# Design review: a minibinder for a Sphingobacterium HPt domain

The target is an HPt (histidine phosphotransfer) domain-containing protein from Sphingobacterium, and the sequence used may cover just one domain of it.

Target sequence: MSKFKIINPEVLKSSMMNNMEMVKQLINLYLTQGKVDFETLQSAVEARDLQEVASKSHHIKPTMEYIGATDLRILFQELEQKAKKNEPSDVIEETFSRLKKDFDTAMIELEAYSTSLVDA

The site is mostly helical. It combines nonpolar and aromatic target residues, including Met22, Leu26, Leu29, Tyr30, Pro62 and Tyr66, with polar ones such as Gln25, Gln33, Asp37 and His58.

Starting binder, 69 residues: MKEKLKKALRKALKEDEAPESYLEEFLSKFEKYIKEGNSEKIEKLIKKAWKVSGNVAIVILKAYYESLQ

Folding the sequences together gives this model.
């Protein structure tokens, strides 16, 4: 059984042509720039700025493919579509809550995977 | 390599619905920094690209490592 629930290290390695230096650089992008993008999305949800929620969800969504986080990609698509349709605040917030749980787990998994590469 | 990278950058910008005006900036800076061998500036370029389009940042990252081979 894989110890990673959200990310897929085999997809991540394949995305980076099995180049472990590229893998480490990509992980750093998620742990720095990716976290900032997510914090911006969280602020947009809290401000009920649905145009920004849709825009940021759209921006982050394709980056989930490179780490094999298919469930996250689906949730970002759901949030984007719900924001574009002006769905009620409680629907937006519920979707974001599920997304945040999985995103935070993905960041923990990326850190764990990156640490395993240094120790190897 | 220039035309392959240009095509990939344009495609990534379009997929992420980012302004095509970024194309020439990213292309010219990438070519300059590769020629200089300046890996620190390449890293900064990738981070700047990420703010515009994650796909573009990945294209630039891949092109950089291909240039090292």
């Amino acid at each position: 059984m894989s110890k990673f629930k959200i990310i897929n290290p085999e997809v991540l390695k394949s995305s980076m042509m099995n180049n472990m230096e590229m893998v480490k650089q990509l992980i750093n992008l998620y742990l720095t720039q990716g976290k900032v993008d997510f914090e911006t999305l969280q602020s947009a949800v809290e401000a009920r700025d649905l145009q920004e929620v849709a825009s940021k969800s759209h921006h982050i969504k394709p980056t989930m493919e490179y780490i094999g986080a298919t469930d996250l990609r689906i949730l970002f698509q759901e949030l984007e579509q719900k924001a574009k349709k002006n769905e009620p605040s409680d629907v937006i917030e519920e979707t974001f809550s599920r997304l945040k749980k999985d995103f935070d787990t993905a960041m923990i998994e990326l850190e764990a995977y990156s640490t395993s590469l240094v120790d190897a | 390599m220039k035309e392959k990278l240009k095509k990939a950058l344009r495609k990534a910008l379009k997929e992420d619905e980012a302004p095509e005006s970024y194309l020439e900036e990213f292309l010219s800076k990438f070519e300059k920094y590769i020629k200089e061998g300046n890996s620190e500036k390449i890293e900064k370029l990738i981070k700047k690209a990420w703010k515009v389009s994650g796909n573009v940042a990945i294209v630039i990252l891949k092109a950089y490592y291909e240039s090292l081979q």

This binder engages through helices 3 and 4. On helix 3, Ile46 rests on target Leu29 and Lys47 on target Gln33, with Trp50 nearby. Helix 4 presents Asn55, Ile58 and Lys62, followed by Tyr65, which lies across target Glu21, Met22 and Gln25.

Every structure and binding outcome here is predicted rather than measured. Each mutant is built on the best design so far and compared with it.

## Helix 1 and the central interface

Asp16Val/Trp50Leu is assessed for its effect on binding, and the prediction is strongly unfavorable. Binder Asp16 only grazes target His58 and Pro62, whereas Trp50 lies against target Leu29, Tyr30, Gln33 and Thr63 and hydrogen-bonds to Asp37. Leucine can neither cover that surface nor donate that bond, making it the likelier cause. However, the mutant cannot be placed reliably on the target, and neither substitution is tested alone.

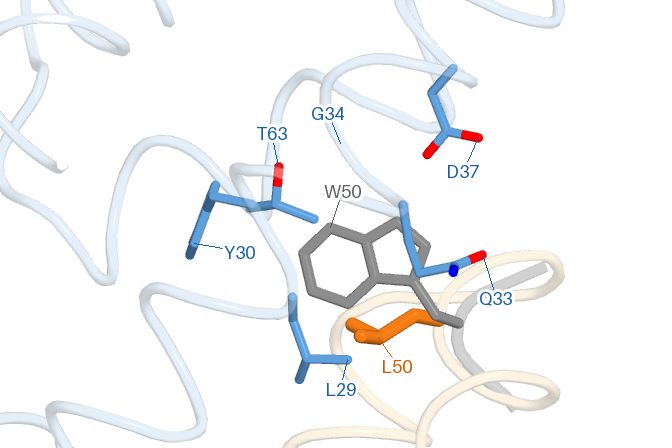
Trp50Leu, with the mutant overlaid on the earlier design's pose, showing the old side chain in gray, the new one in orange and target Leu29, Tyr30, Gln33, Gly34, Asp37 and Thr63 in blue. These views use one predicted model apiece and draw its polar contacts as dashes; the discussion ignores those that don't recur across predictions.

Asp16Asn/Ile58Val produces tighter predicted binding than the starting design. Binder position 16 loses its charge and now brushes target His59. The smaller Val58 keeps isoleucine's contact with target Tyr66 but no longer reaches Leu26. Elsewhere, binder Asn55 settles against target Pro62 and Trp50 loses contact with target Thr63. The binder may be seated slightly differently, though the gain cannot be assigned to either substitution. Both are carried forward.

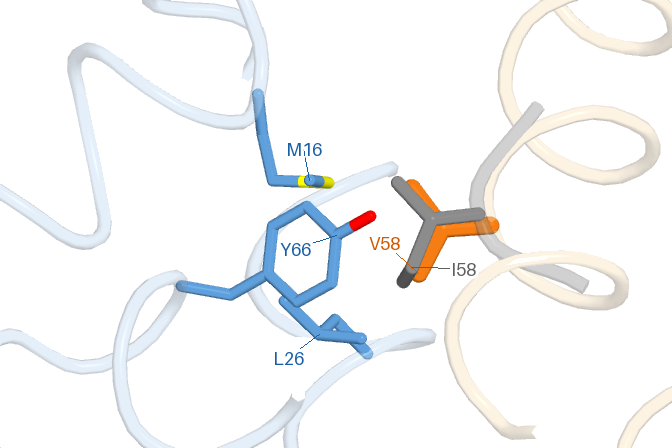
Ile58Val beside target Met16, Leu26 and Tyr66.

## The surface around target His58 and Pro62

With Asn55Pro, the predicted affinity rises sharply, and this mutant becomes the best design so far. Proline gives up asparagine's hydrogen bond to target Tyr66 and keeps the contact with target Pro62. Binder Glu17 gains a hydrogen bond to target His58 and Trp50 regains target Thr63, while Lys62 leaves target Met22. Proline is well suited to the beginning of a helix, so it plausibly steadies the start of helix 4 while offering a compact nonpolar ring to the target.

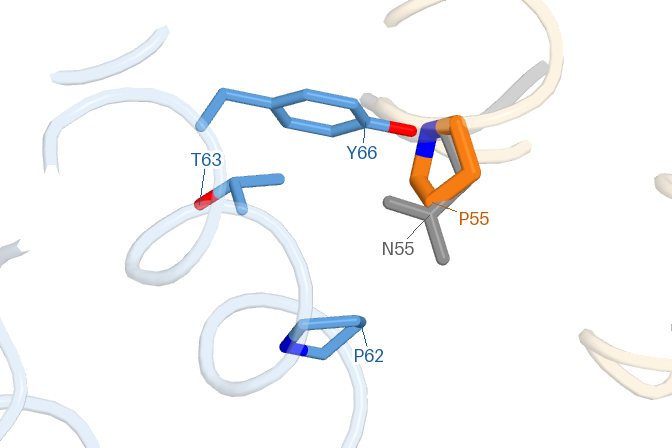
Asn55Pro beside target Pro62, Thr63 and Tyr66.

Next is Glu17Asp, and predicted affinity is maintained. The shorter carboxylate still hydrogen-bonds to target His58, perhaps because the binder loop carrying it can adjust. Binder Lys62 touches target Met22 again, without evident benefit. Glu17 stays.

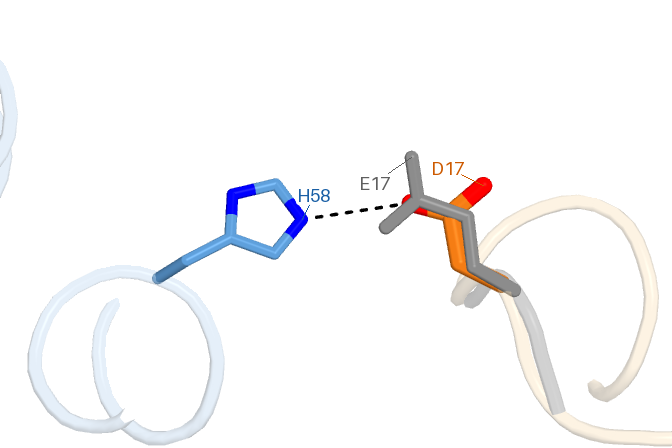
Glu17Asp beside target His58.

For Lys51Arg/Pro55Arg, we'd expect weaker binding than for the best design so far. Binder position 51 remains marginal, skimming target Gln33 and now His59. Arg55 reaches target Tyr66 as well as Pro62, and binder Leu61 picks up target Gln25, but the bond from binder Glu17 to target His58 disappears. Removing proline is the more plausible cause, although this pair alone cannot establish that.

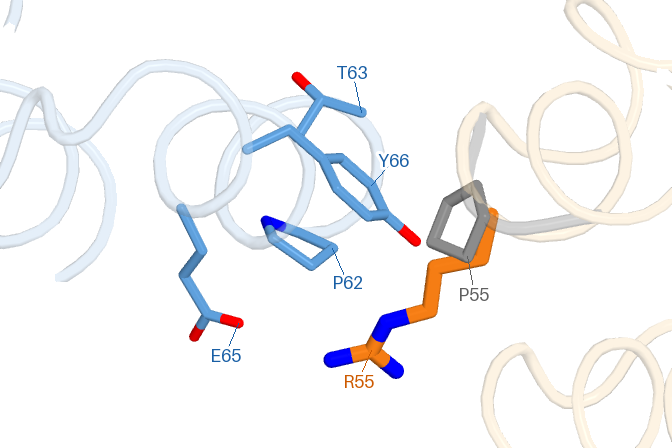
Pro55Arg beside target Pro62, Thr63, Glu65 and Tyr66.

The binder carrying Glu17Asp/Lys51Arg shows no appreciable change in computed affinity and is not adopted. Asp17 preserves the bond to target His58, Arg51 stays at the fringe of target Gln33 and His59, and the backbone of binder Val52 gains a hydrogen bond to His59. Since Arg51 is tolerated here, the previous loss points more firmly to position 55.

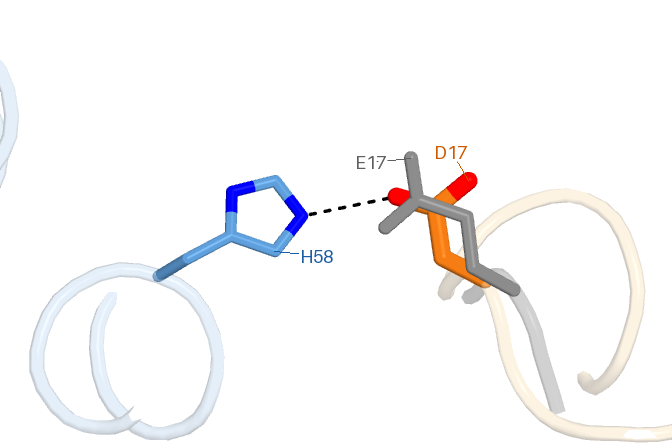
Glu17Asp, from the mutant that also carries Lys51Arg, beside target His58.

The predicted effect of Glu17Gly/Pro55Ser is strongly unfavorable. Gly17 has no side chain with which to bond to target His58, and Ser55 contacts target Tyr66 in place of Pro62. Both substitutions also allow the backbone more freedom, which could make the bound shape harder to hold. Their separate shares of the loss are unknown.

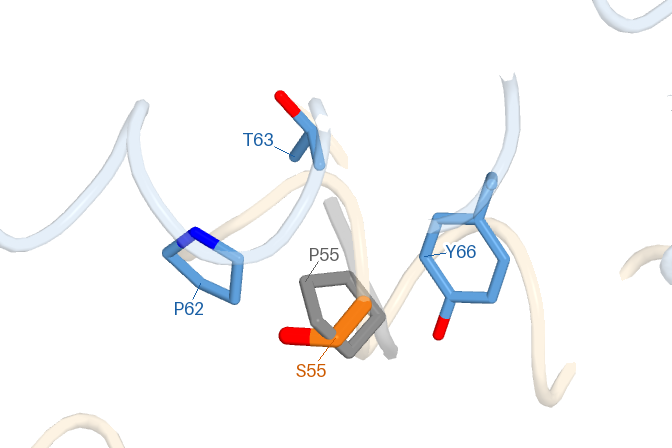
Pro55Ser beside target Pro62, Thr63, Glu65 and Tyr66.

Pro55Arg by itself produces looser predicted binding, so it is sufficient to explain the loss seen with Lys51Arg/Pro55Arg. Arginine lies against target Pro62 and Tyr66 and even forms a salt bridge with target Glu65, yet binder Glu17 again loses target His58. An exposed salt bridge apparently does not make up for the fit or rigidity that proline supplies.

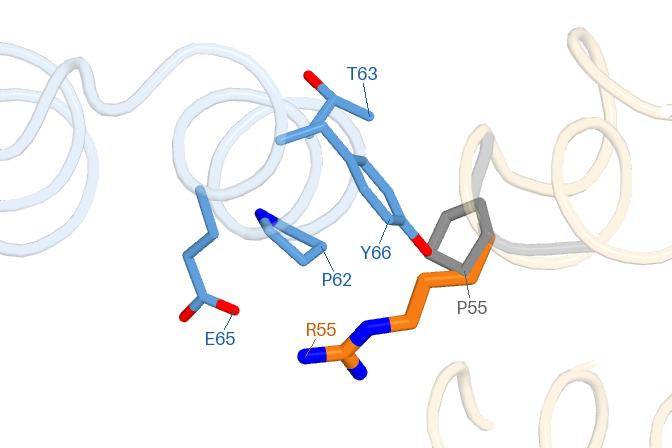
Pro55Arg as a single substitution, beside target Pro62, Thr63, Glu65 and Tyr66.

## Helix 3 and the approach to target Tyr66

With Glu43Leu, the predicted affinity stays where it was. Binder Glu43 makes only glancing contact with target Asn28, and leucine makes similarly faint contact with target Gln25. A hydrophobic side chain probably buries too little at this polar rim to help, and Glu43 is retained.

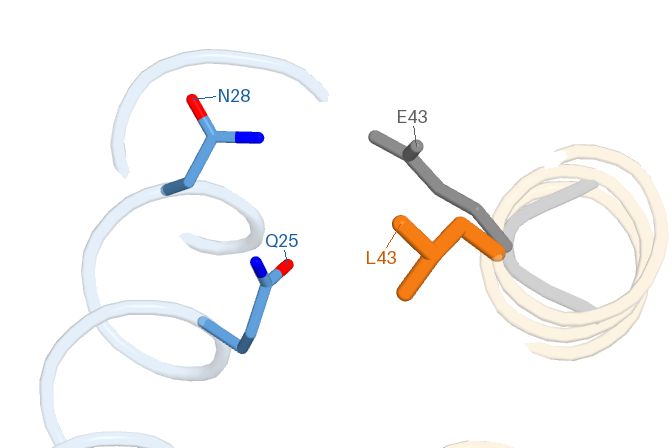
Glu43Leu beside target Gln25 and Asn28.

For Lys47Gln/Val58Glu, predicted affinity is greatly worsened. Binder Lys47 rests against target Gln33, whereas glutamine merely brushes Gln33 and Leu29. Glu58 still meets target Tyr66, but brings a negative charge to a largely nonpolar patch, where shedding its water is likely costly. A new hydrogen bond from binder Tyr65 to target Gln25 does not rescue the mutant. Either substitution, or both, could be responsible.

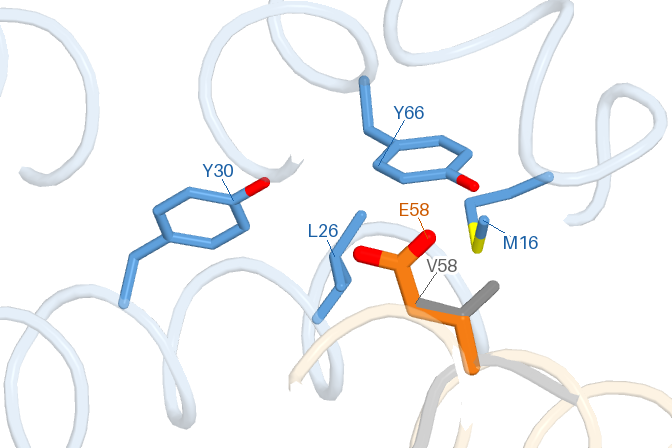
Val58Glu beside target Met16, Leu26, Tyr30 and Tyr66.

For Lys51Arg alone, we'd expect binding on par with the best design so far. Both side chains are long and positively charged, and both only skim target Gln33. This agrees with position 51 contributing little in the earlier pairs, and lysine stays.

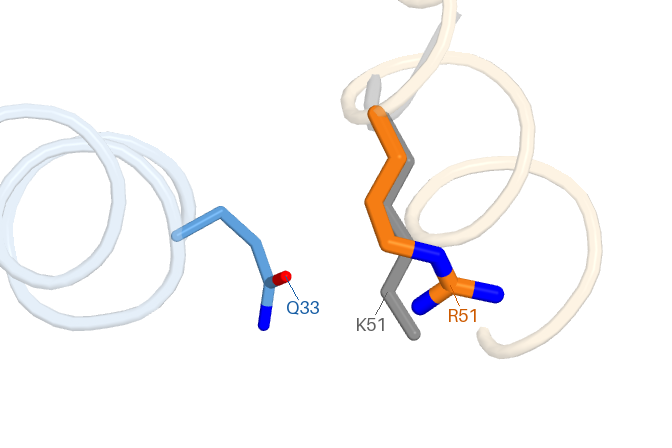
Lys51Arg beside target Gln33.

## Helix 4 and its neighbors

The binder carrying Pro55Arg/Lys62Arg shows a large loss of predicted affinity. Arg55 makes the same contacts as it does alone, again at the expense of the bond between binder Glu17 and target His58. Binder Lys62 hydrogen-bonds to the backbone of target Ser15 and lies against target Met17, but Arg62 gives up both for Met22. The loss exceeds that of Pro55Arg alone, suggesting that Arg62 adds a cost in this background even though the charge is conserved.

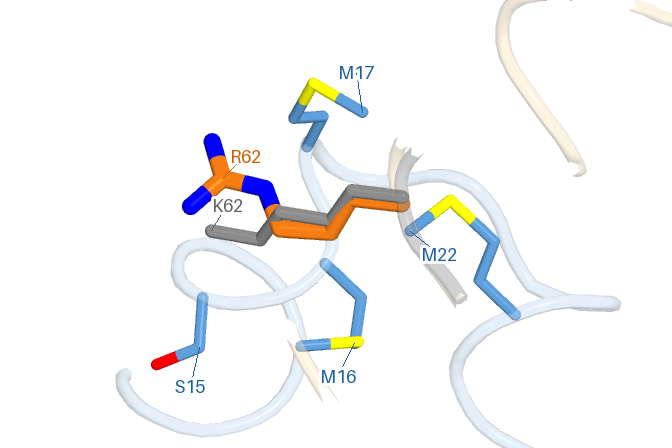
Lys62Arg beside target Ser15, Met16, Met17 and Met22.

The prediction for Pro55Phe is strongly unfavorable. Phenylalanine contacts both target Pro62 and Tyr66, but binder Glu17 loses target His58 and binder Leu61 loses its contact with target Leu26. The bulky ring may nudge the binder out of position. Nonpolar character alone is evidently not enough here, which supports a role for proline's compact shape and constrained backbone.

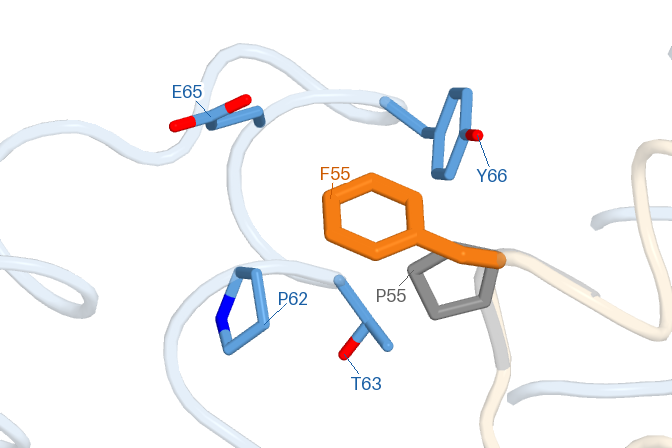
Pro55Phe beside target Pro62, Thr63, Glu65 and Tyr66.

Glu66Gln produces equivalent predicted binding and is not kept. Near the binder's C-terminus, either side chain only just reaches target Met17, so the negative charge seems to matter little.

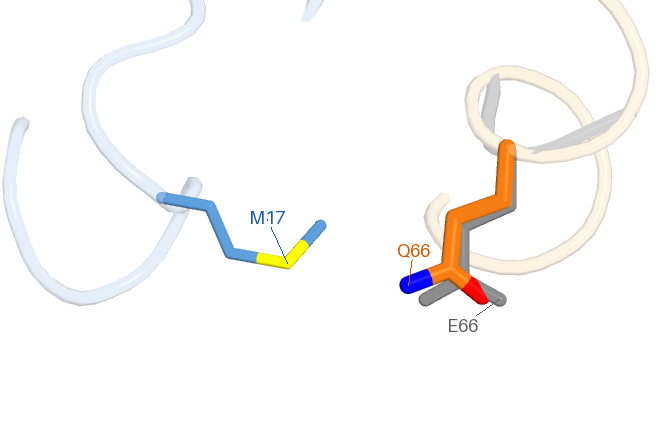
Glu66Gln beside target Met17.

With Ala49Val, the computed affinity holds steady. Neither residue at this helix 3 position makes a lasting contact with the target, so the added bulk appears to be tolerated without contributing. Alanine remains.

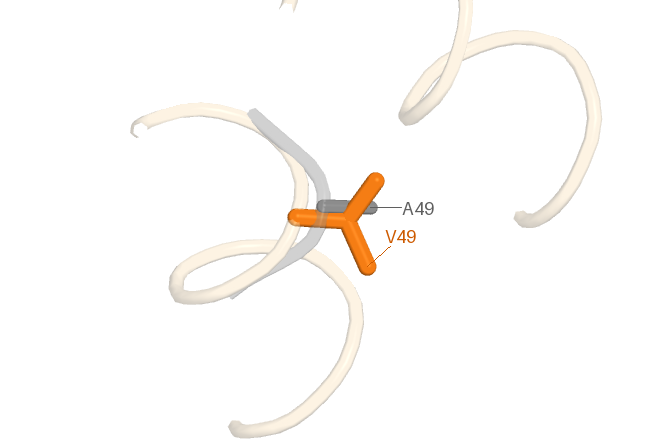
Ala49Val, with no target residue near enough to be drawn.

Under Lys62Tyr, predicted affinity is maintained. Tyrosine keeps the hydrogen bond to the backbone of target Ser15 and the contact with Met17, and adds target Met16 and Met22. Binder Tyr65 gains a hydrogen bond to target Gln25, while Leu61 loses target Leu26, so gains and losses may cancel. A positive charge appears unnecessary at position 62, and tyrosine preserves the interactions that arginine loses. Lys62 stays in the design.

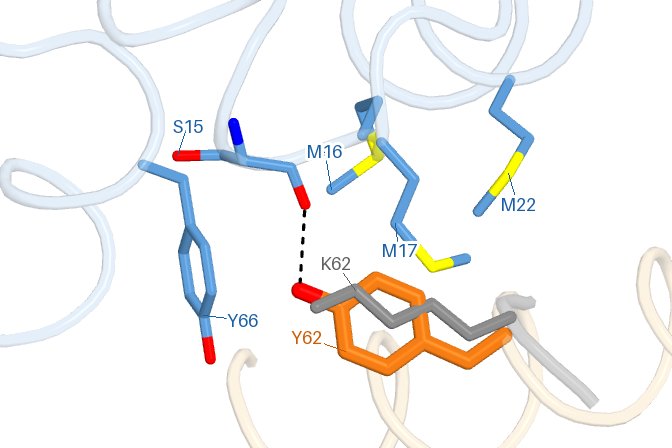
Lys62Tyr beside target Ser15, Met16, Met17, Met22 and Tyr66.

For Leu61Trp, we'd expect much weaker binding than for the best design so far. Leucine sits against target Leu26, whereas tryptophan lies against target Met16, Met22 and Gln25 and hydrogen-bonds to Gln25. Binder Tyr65 leaves target Glu21 and Gln25 and engages Asn19. The indole seems too large for this spot, making its new contacts by displacing a well-placed neighbor.

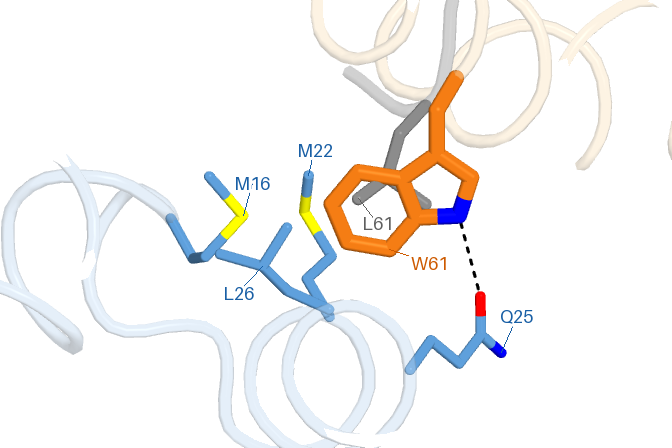
Leu61Trp beside target Met16, Met22, Gln25 and Leu26.

## The rim of the site

The binder carrying Ser53Asn/Glu66Val shows a loss of predicted affinity. Ser53, in the loop before helix 4, has no stable target contact, and asparagine only grazes target His59. Val66, like glutamate, just skims target Met17. These contacts do not explain the result. An altered loop shape or valine's poor helix propensity could contribute, but neither substitution is isolated.

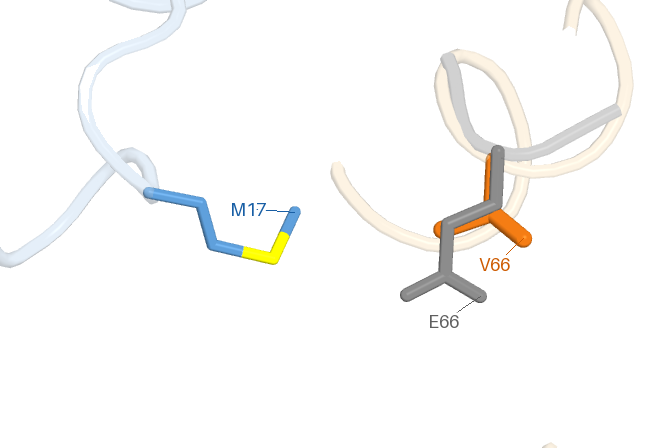
Glu66Val beside target Met17.

The predicted effect of Glu43Ser is neutral, and it is not adopted. Serine drops glutamate's faint contact with target Asn28 at no apparent cost. Together with the leucine mutant, this suggests that binder position 43 has little say in binding.

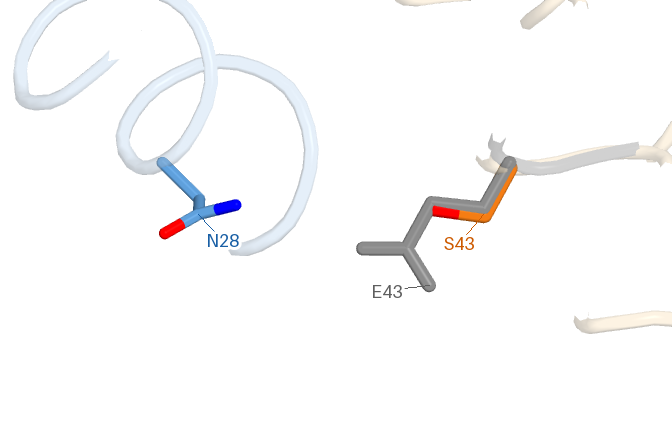
Glu43Ser beside target Asn28.

## What this target wants from a binder

The best design overall carries Asp16Asn/Asn55Pro/Ile58Val. It is predicted to bind far better than the starting design, and its interface is modelled with confidence.

Final binder: MKEKLKKALRKALKENEAPESYLEEFLSKFEKYIKEGNSEKIEKLIKKAWKVSGPVAVVILKAYYESLQ

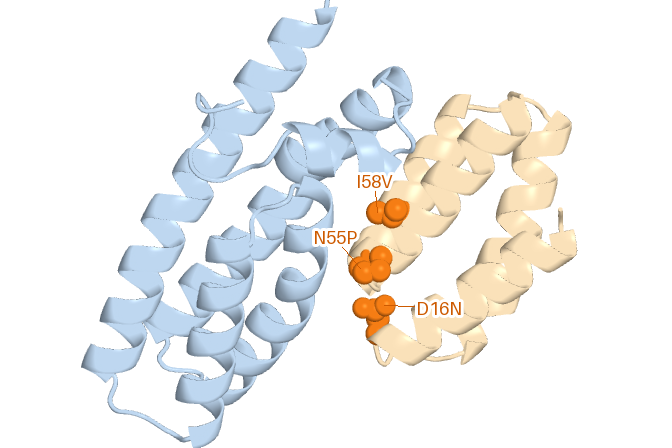
The final complex, with the target in pale blue, the binder in pale orange and the side chains that differ from the start as orange spheres.

On helix 3, the predictions favor keeping Trp50, whose broad ring covers target Leu29, Tyr30, Gln33, Gly34 and Thr63 and donates a hydrogen bond to Asp37. Binder Ile46 and Lys47 support it against target Leu29 and Gln33. The evidence for Trp50 and Lys47 comes from contacts and paired substitutions, and Ile46 is never varied.

On helix 4, the clearest preference is for proline at position 55, facing target Pro62. It goes together with a hydrogen bond from the binder's loop residue 17 to target His58, which either glutamate or aspartate can supply. The predictions also favor modest aliphatic side chains at 58 and 61, with valine against target Tyr66 and leucine against target Leu26. Position 62 suits lysine or tyrosine, both of which bond to the backbone of target Ser15 and contact Met17. Binder Tyr65, also never varied, completes the interface over target Glu21, Met22 and Gln25.

The predictions argue against arginine or phenylalanine at binder position 55 and tryptophan at 61, all of which add contacts while disturbing existing ones. Leu50, Gly17, Ser55, Gln47, Glu58, Arg62, Asn53 and Val66 call for caution, although each appears only in a pair. The single substitutions tried at binder positions 43, 49, 51 and 66 leave predicted binding essentially unchanged. Overall, the modelled site favors side chains sized to fit together over larger ones that simply reach more of the target.